# Design review: a three-helix-face minibinder against a DUF3253 domain protein

## The starting design and how it sits

The target is a DUF3253 domain-containing protein from an Anaerolineales bacterium, and the binder is a 93-residue helical minibinder. Every structure and every outcome described here is computed; nothing has been measured at the bench.

Target sequence: MKRKPFGKIEAPKKKSKPAKSKPKVLRKREAAQLEEKRKRKISDARVEEVLFGQLVTAGLEGNVRPEDVARELYPEEWQTLLKRVRLMAKQQAIAGNLVILRKGKVADPNDFKGLIRLQVTAQYLERGEATDEEE

Starting binder sequence: SPLRRRYRLLIRLIRIVIREIRRGVSDPREIERRLRRELRRWLREGIITRREFRFLIRIIRVVFRYIGSRDPSEKISILEQFAEALERVARRQ

The two are predicted to dock like this:
């Protein structure tokens, strides 16, 4: 039901209703602004940390859904992070650190749709910490 | 297989970590320092190769950053899940 606009111009001594404090549209905008601020507090470094923490602990034969990563990062509104997680997964797959699986098969990192799973590569697991040891 | 050996070494380290957490060692940096010291000793004594050392150090770093400052029971749950995943791969090798 649409609310009538401000139309009570006639003699208003009828103390009928209290003035509206804020329109519904303004409250929705304020909530959306707060939500964007919360999402910006989650750094890309934190996304990568959770992604590879889950991938490594799942192992070479396990897999992780983007939803699993997003739910850990922001349980209250995890759906809002799915695009960021999928973008991180694409970048990491191009770098060779994970594979994107679709229907159990490795998908092209530049062409994946629908439900996917993520799996760590052996290349990522075997990468040494060369910066900590001089040869 | 070399992969099976790496996974068995990692499972052994995970069990040590779980034991330390159960004994009340709560600081993940202290646990990590103890593990690095032990791994350097294993390397010097020839118990592990340099390649195995690099593998173990890297994986421990990733896992400890991930588990962070969680409650001890949650850390143990994640580490047990990890050990189980490694055991499945090790049995297939």
């Amino acid at each position: 039901m649409k609310r009538k606009p401000f139309g009570k111009i006639e003699a208003p001594k009828k103390k009928s209703k209290p003035a509206k404090s804020k329109p519904k549209v303004l409250r929705k905008r304020e909530a959306a602004q707060l939500e964007e601020k919360r999402k910006r507090k989650i750094s890309d470094a934190r996304v990568e940390e959770v992604l590879f923490g889950q991938l490594v602990t799942a192992g070479l034969e396990g897999n992780v859904r983007p939803e699993d990563v997003a739910r850990e990062l922001y349980p209250e509104e995890w759906q809002t992070l799915l695009k960021r997680v999928r973008l991180m997964a694409k970048q990491q797959a191009i770098a060779g650190n994970l594979v994107i699986l679709r229907k159990g098969k490795v998908a092209d990192p530049n062409d994946f749709k629908g439900l996917i799973r993520l799996q760590v590569t052996a290349q990522y697991l075997e990468r040494g910490e060369a910066t900590d040891e001089e040869e | 297989s070399p992969l099976r050996r790496r996974y068995r070494l990692l499972i052994r380290l995970i069990r040590i970590v779980i034991r330390e957490i159960r004994r009340g060692v709560s600081d993940p940096r202290e646990i990590e320092r103890r593990l690095r010291r032990e791994l350097r000793r294993w390397l010097r004594e020839g118990i592990i190769t340099r390649r195995e050392f690099r593998f173990l150090i890297r994986i421990i770093r990733v896992v400890f950053r991930y588990i962070g400052s969680r409650d001890p029971s949650e850390k143990i749950s994640i580490l047990e899940q990890f050990a189980e995943a490694l055991e499945r791969v090790a049995r297939r090798q």

In the model, the binder uses its helices 1, 3 and 4 to cover two neighbouring parts of the target. One is a helix running through target Glu49, Val50, Gly53, Val56 and Thr57 into a loop at Leu60 and Glu61. The other is the later stretch from Tyr124 through Arg127 to Glu133, which is rich in acidic residues.

Binder helix 3 does the most work. Its Tyr66 lies against target Val50, Gly53 and Gln54 and hydrogen-bonds to target Glu72, Val62 packs on target Val56, and Phe55 and Ile59 rest on target Leu125. Binder Arg58 hydrogen-bonds to the backbone of target Tyr124 but sits near the like-charged target Arg127. In the loop after this helix, binder Arg70 pairs with target Glu72, close to target Arg46. Helix 4 adds Phe82 on target Val56 and Thr57, with Val89 and Arg92 at target Glu61. Helix 1 brings Leu3 and Tyr7 to target Leu60 and Arg6 to target Glu126.

Each step below is compared with the parent sequence, meaning the best design up to that point.

## Step 1: Arg58 to Trp

With this mutation in helix 3, the design is expected to be a much weaker binder, and the parent sequence stays as it was. Arg58 gives a hydrogen bond to the backbone of target Tyr124 and packs on target Tyr124 and Arg127. With Trp, the model no longer places the binder reliably, so no new contacts can be read. Trp's bulky, rigid ring system is probably a poor substitute for a long, flexible, charged side chain here.

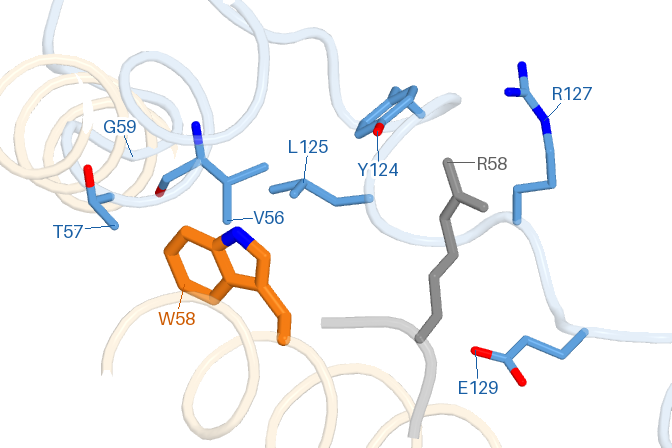
Arg58 to Trp laid onto the parent's pose, with the old side chain in gray, the new one in orange and target residues including Tyr124, Leu125 and Arg127 in blue. Each close-up shows one of several predicted models, with close polar atoms joined by dashes; the discussion ignores those that don't recur across predictions.

## Step 2: Arg92 to Ala

This mutation, near the end of helix 4, gives a design that is expected to be a stronger binder, and it becomes the parent sequence. Arg92 packs on target Glu61 and forms a salt bridge with it; Ala92 makes no lasting contact. The binder also shifts on the target. Binder Tyr7 now hydrogen-bonds to target Glu61, while binder Arg36 and Arg58 pair with target Glu134 and Glu129. These new polar contacts may make up for the lost salt bridge, though the contacts do not prove that they cause the gain.

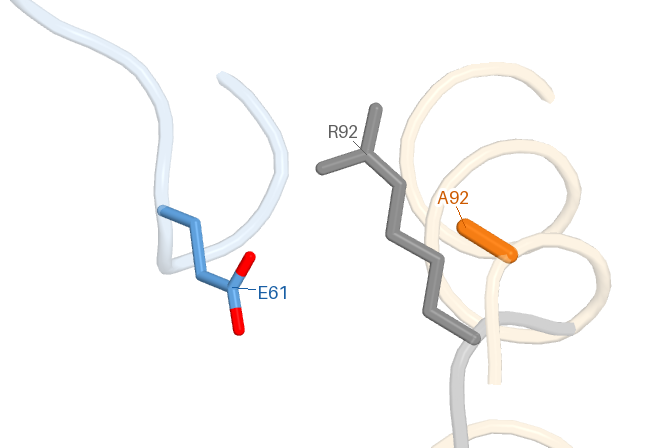
Arg92 to Ala, shown beside target Glu61.

## Step 3: Arg6 to Lys

Swapping one basic residue for another in helix 1 is expected to leave binding about level, so Arg6 stays. Arg6 packs on target Glu126 and forms a salt bridge with it. Lys6 keeps the salt bridge but loses the packing, and the pairing of binder Arg36 with target Glu134 disappears as well. The likely reason for the small effect is that both side chains carry the positive charge that suits target Glu126.

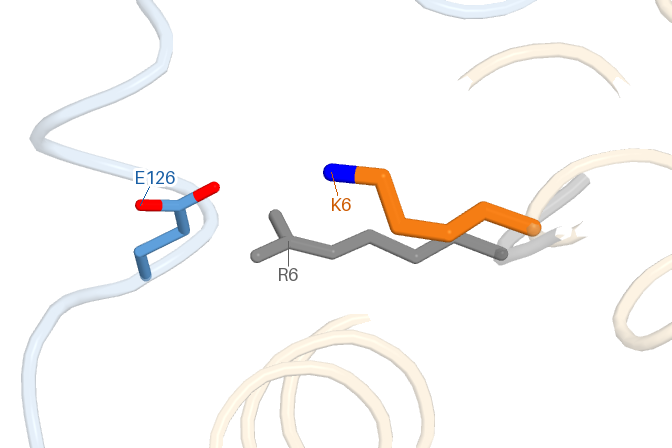
Arg6 to Lys, facing target Glu126.

## Step 4: Val89 to Ser

The design with Ser89 in helix 4 is expected to be a stronger binder than its parent, and the mutation is carried forward. Val89 packs on target Glu61, whereas Ser89 hydrogen-bonds to it. A small polar side chain plausibly suits a charged neighbour better than a greasy one. Elsewhere, binder Tyr7 now packs on target Glu61 and binder Phe53 on target Glu133, while the salt bridge from binder Arg36 to target Glu134 is lost.

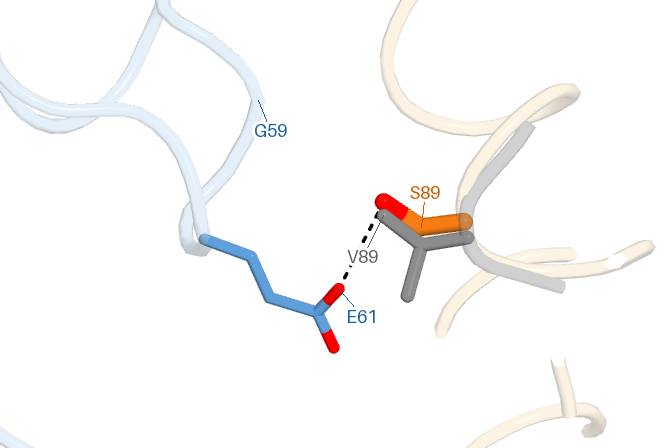
Val89 to Ser, with target Gly59 and Glu61.

## Step 5: Arg58 to His, Ser69 to Pro, Arg70 to Lys

Together, these three mutations yield a design that is expected to be a stronger binder, and all three enter the parent sequence. In helix 3, His58 keeps the hydrogen bond to the backbone of target Tyr124 and the packing on target Tyr124 and Leu125, and it now packs on target Arg127 too. In the following loop, Pro69 packs on target Arg46, which Ser69 does not touch. Lys70 keeps the salt bridge to target Glu72 and remains near target Arg46.

The backbones of binder Arg65 and Tyr66 also gain hydrogen bonds to target Arg46, while Tyr7 and Ile59 each lose a packing contact. Easing the charge clash at target Arg127 may help, but the step cannot divide the gain among its three mutations.

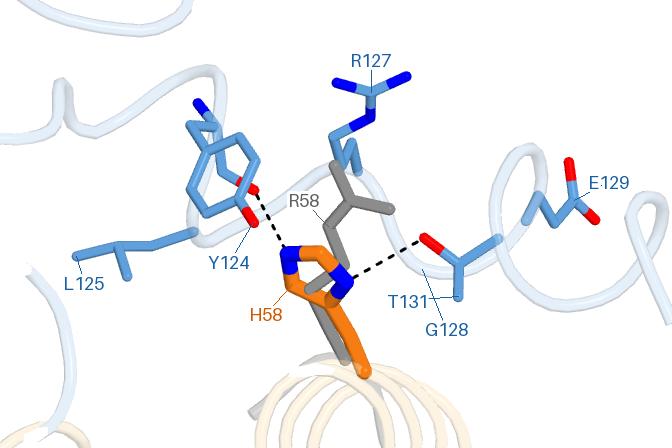
Arg58 to His, near target Tyr124, Leu125 and Arg127.

## Step 6: Arg54 to Gln, Phe82 to Val, Gln93 to Tyr

This combination is expected to be a much weaker binder, and none of it is kept. Before the change, binder Arg54 in helix 3 packs on target Gly128. Phe82 in helix 4 packs on target Val56, Thr57, Gly59 and Leu60, and Gln93 at the chain's end only brushes target Glu61. Afterwards the modelled placement is too uncertain to interpret. Phe82 has the most contact to lose, and Val is smaller, so that mutation is a reasonable suspect, but the step does not isolate it.

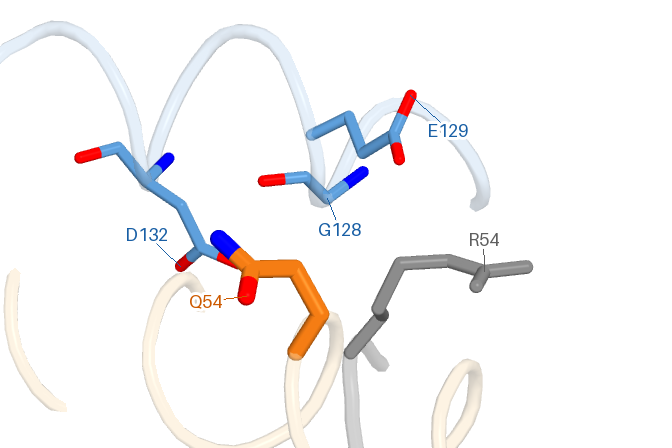
Arg54 to Gln laid onto the parent's pose, near target Gly128, Glu129 and Asp132.

## Step 7: Leu10 to Lys

Here the design is expected to bind about as well as its parent, so Leu10 remains. Leu10, in helix 1, just grazes target Leu60, and Lys10 has no steady contact at all. Other contacts are traded: binder Arg36, Phe53 and Phe55 pick up target Glu133, Glu134 and Glu126 respectively, while Tyr7 loses its contacts with target Leu60 and Glu61, and Tyr66 loses its packing on target Thr57. The near-neutral result probably reflects how little Leu10 contributes to begin with.

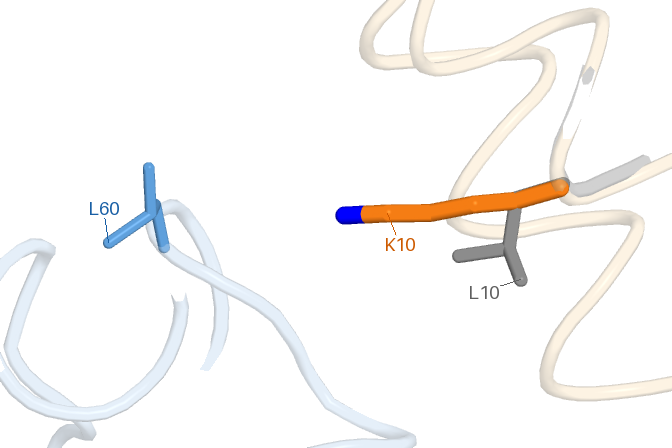
Leu10 to Lys, beside target Leu60.

## Step 8: Tyr7 to Gln

No real change is expected in binding strength, and Tyr7 is retained. This helix 1 residue packs on target Leu60 and hydrogen-bonds to target Glu61; Gln7 does neither steadily. Losing both contacts at so little predicted cost suggests that they add only modestly to binding.

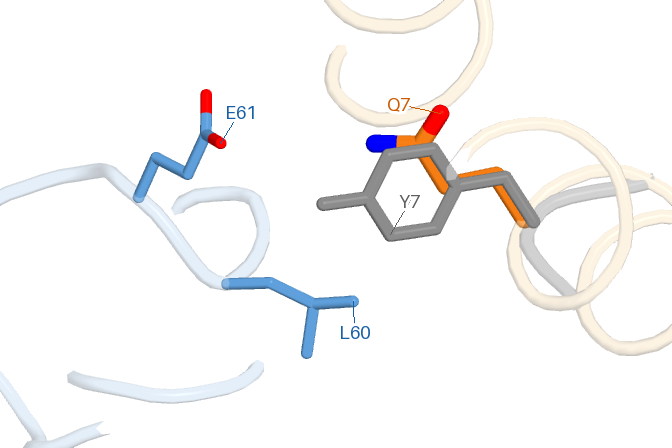
Tyr7 to Gln, with target Leu60 and Glu61.

## Step 9: Arg54 to Tyr, Arg61 to Tyr, Ala85 to Leu

The triple mutant is expected to be a much weaker binder, and the parent sequence is unchanged. In the parent, binder Arg54 packs on target Gly128, Arg61 skims target Asp132 and Glu134, and Ala85 in helix 4 lies lightly against target Ala58 and Gly59. The model then loses any dependable placement. Removing two positive charges near an acidic stretch and enlarging a small residue at a close approach could each hurt, and the contacts cannot say which matters.

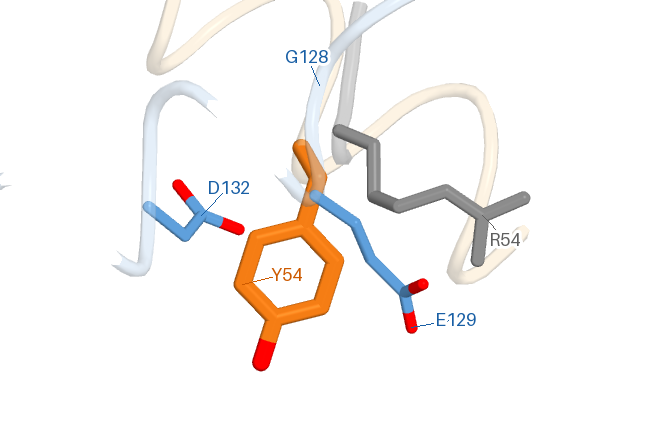
Arg54 to Tyr laid onto the parent's pose, near target Gly128, Glu129 and Asp132.

## Step 10: Arg54 to Lys

On its own, this mutation is expected to make little difference to binding, and Arg54 stays. Both Arg54 and Lys54 pack on target Gly128. Keeping a long, positively charged side chain beside this acidic stretch is the likely reason that the swap is tolerated.

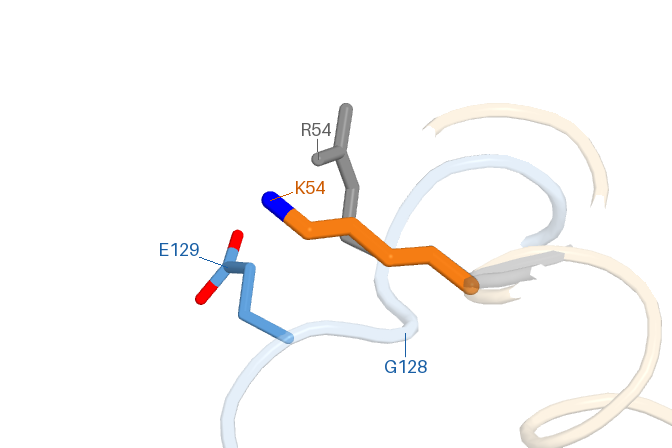
Arg54 to Lys, with the old binder laid onto the new pose near target Gly128 and Glu129.

## Step 11: Phe55 to Ile, His58 to Asp, Phe82 to Arg

This set is expected to be a much weaker binder, and it is dropped. Binder Phe55 packs on target Leu60, and His58 holds the backbone of target Tyr124 while packing on target Leu125 and Arg127. Phe82 covers target Val56, Thr57, Gly59 and Leu60. The mutant has no pose worth trusting. Placing a charged Arg where Phe82 meets nonpolar target residues is an unpromising exchange, but the other two mutations may share the blame.

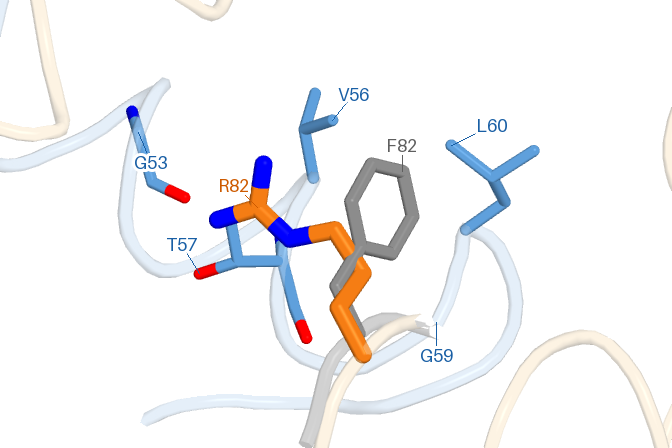
Phe82 to Arg laid onto the parent's pose, among target Val56, Thr57 and Leu60.

## Step 12: Arg65 to Ser, Tyr66 to Arg, Lys70 to Arg

The combination is expected to be a much weaker binder, so the parent sequence stands. Binder Arg65 packs on target Glu49. Tyr66 packs on target Val50, Gly53, Gln54, Thr57 and Glu72 and hydrogen-bonds to target Glu72. The backbones of both also hydrogen-bond to target Arg46. Lys70 pairs with target Glu72. With the mutations, the placement becomes unreliable. Losing the aromatic ring at 66 may weigh heavily; Arg70 made the same salt bridge in an earlier parent, so it looks a less likely cause. Neither point is isolated here.

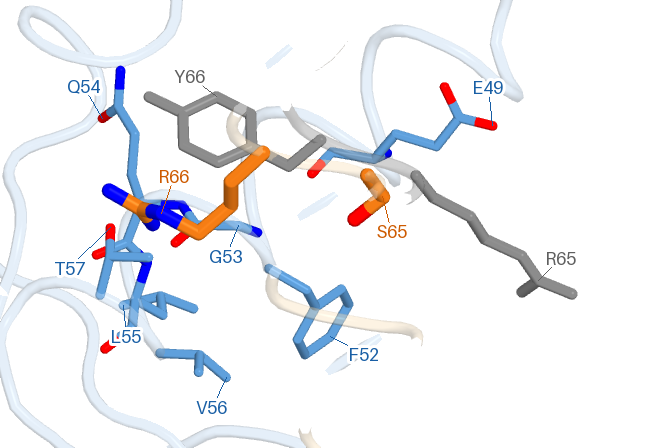
Arg65 to Ser and Tyr66 to Arg laid onto the parent's pose, near target Glu49, Gly53 and Gln54.

## Step 13: His58 to Leu

As a single mutation, this is expected to produce a much weaker binder, and His58 is kept. His58 hydrogen-bonds to the backbone of target Tyr124 and packs on target Tyr124, Leu125 and Arg127. The Leu58 version has no clear modelled placement. Leu's side chain cannot hydrogen-bond, which probably explains at least part of the loss.

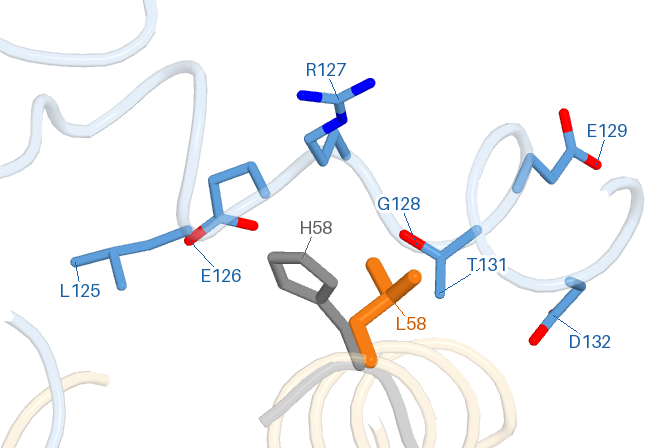
His58 to Leu laid onto the parent's pose, near target Leu125 and Arg127.

## Step 14: Tyr66 to Glu

The Glu66 design is expected to be a much weaker binder, and Tyr66 stays. The parent's Tyr66 combines broad packing on the target helix with a hydrogen bond to target Glu72. Glu66 leaves the model without a settled pose. It lacks the aromatic ring and brings a negative charge to a site next to target Glu72, both plausible reasons for the loss.

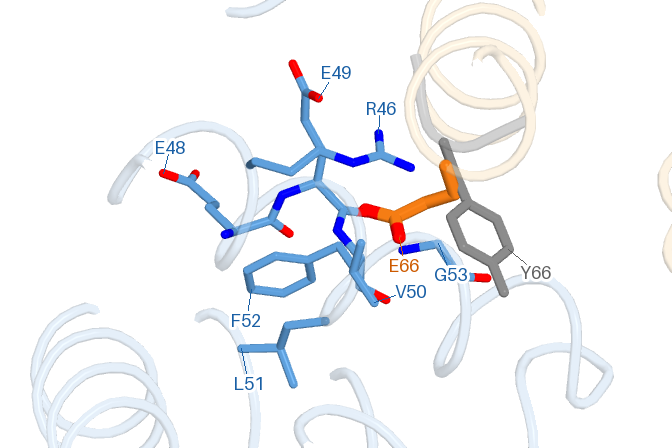
Tyr66 to Glu laid onto the parent's pose, near target Arg46, Val50 and Gly53.

## Step 15: Tyr7 to Asn

Binding is expected to hold roughly steady, and the mutation is not adopted. Tyr7 packs on target Leu60 and hydrogen-bonds to target Glu61, while Asn7 merely skims target Leu60. As with Gln7, a smaller polar side chain gives up contact without much predicted penalty, so this edge of the interface seems forgiving.

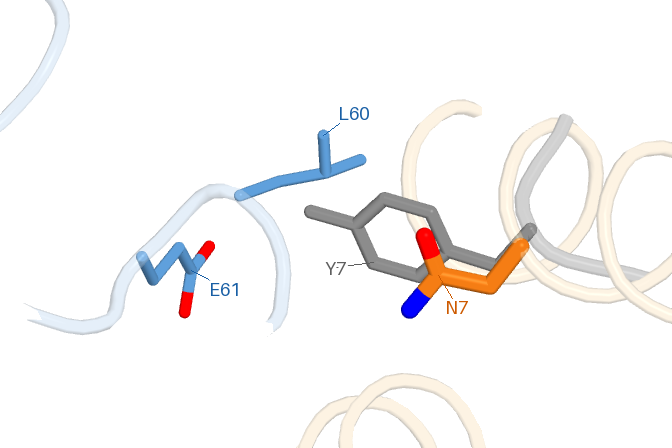
Tyr7 to Asn, with target Leu60 and Glu61.

## Step 16: Arg36 to Tyr

This helix 2 mutation is expected to leave binding essentially unaltered, and Arg36 remains. Neither Arg36 nor Tyr36 makes a steady contact with the target in this comparison, which fits the flat result. Elsewhere, binder Arg54 gains packing on target Glu129 and binder Ile59 loses packing on target Val56.

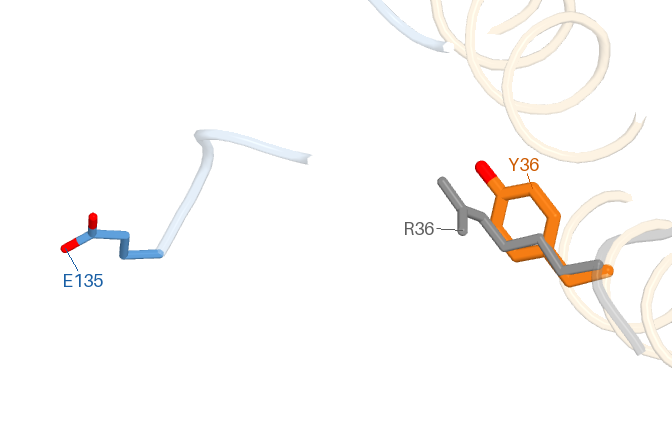
Arg36 to Tyr, with target Glu135 nearby.

## Step 17: Tyr66 to Gly

Without a side chain at 66, the design is expected to be a much weaker binder, and the parent sequence keeps Tyr66. Gly66 retains the backbone hydrogen bond to target Arg46 but loses all the packing and the hydrogen bond to target Glu72. The binder shifts, and Tyr7 also loses its hydrogen bond to target Glu61. The surviving backbone contact is evidently not enough in the model, which suggests that the Tyr side chain itself is important.

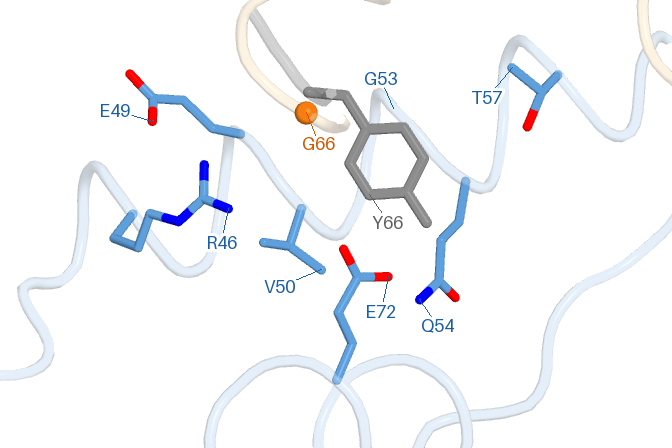
Tyr66 to Gly, among target Arg46, Val50, Gln54 and Glu72.

## The best design

The best design is the parent sequence left by step 5. It carries Arg58 to His, Ser69 to Pro, Arg70 to Lys, Val89 to Ser and Arg92 to Ala, and it is expected to be a much stronger binder than the starting design.

Final binder sequence: SPLRRRYRLLIRLIRIVIREIRRGVSDPREIERRLRRELRRWLREGIITRREFRFLIHIIRVVFRYIGPKDPSEKISILEQFAEALERSARAQ

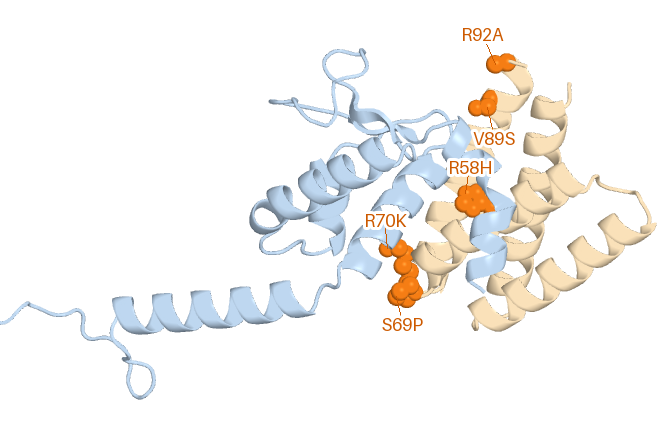
The whole final complex, with the target in pale blue, the binder in pale orange and the side chains that differ from the start as orange spheres.

## What this target wants from a binder

The predictions favor building around helix 3. Position 66 wants Tyr: its ring covers target Val50, Gly53, Gln54 and Thr57 while it hydrogen-bonds to target Glu72. Gly and Glu each fail there alone, and Arg fails in combination. Position 58 wants a side chain that can both hydrogen-bond to the backbone of target Tyr124 and pack around target Arg127. His does this in the best design; Trp and Leu are each predicted to be damaging, and Asp appears only in a failed combination.

In helix 4, Phe82 covers target Val56, Thr57, Gly59 and Leu60. Keeping a large nonpolar side chain there is sensible, although Val and Arg were tried only alongside other mutations. Near target Glu61, small residues do well: Ser89 and Ala92 both accompany predicted gains, so a salt bridge at that spot is not essential.

Positive charge suits the acidic stretch. Lys is tolerated at positions 6 and 54, and either Lys or Arg at 70 can pair with target Glu72. Pro69 packs on target Arg46, but its own share of the gain is unknown. Positions 7, 10 and 36 tolerate the changes tried, which makes them better places to explore than 58 or 66. What to avoid, above all, is giving up the aromatic ring at 66 or the hydrogen bond at 58 in exchange for bulk, charge or grease.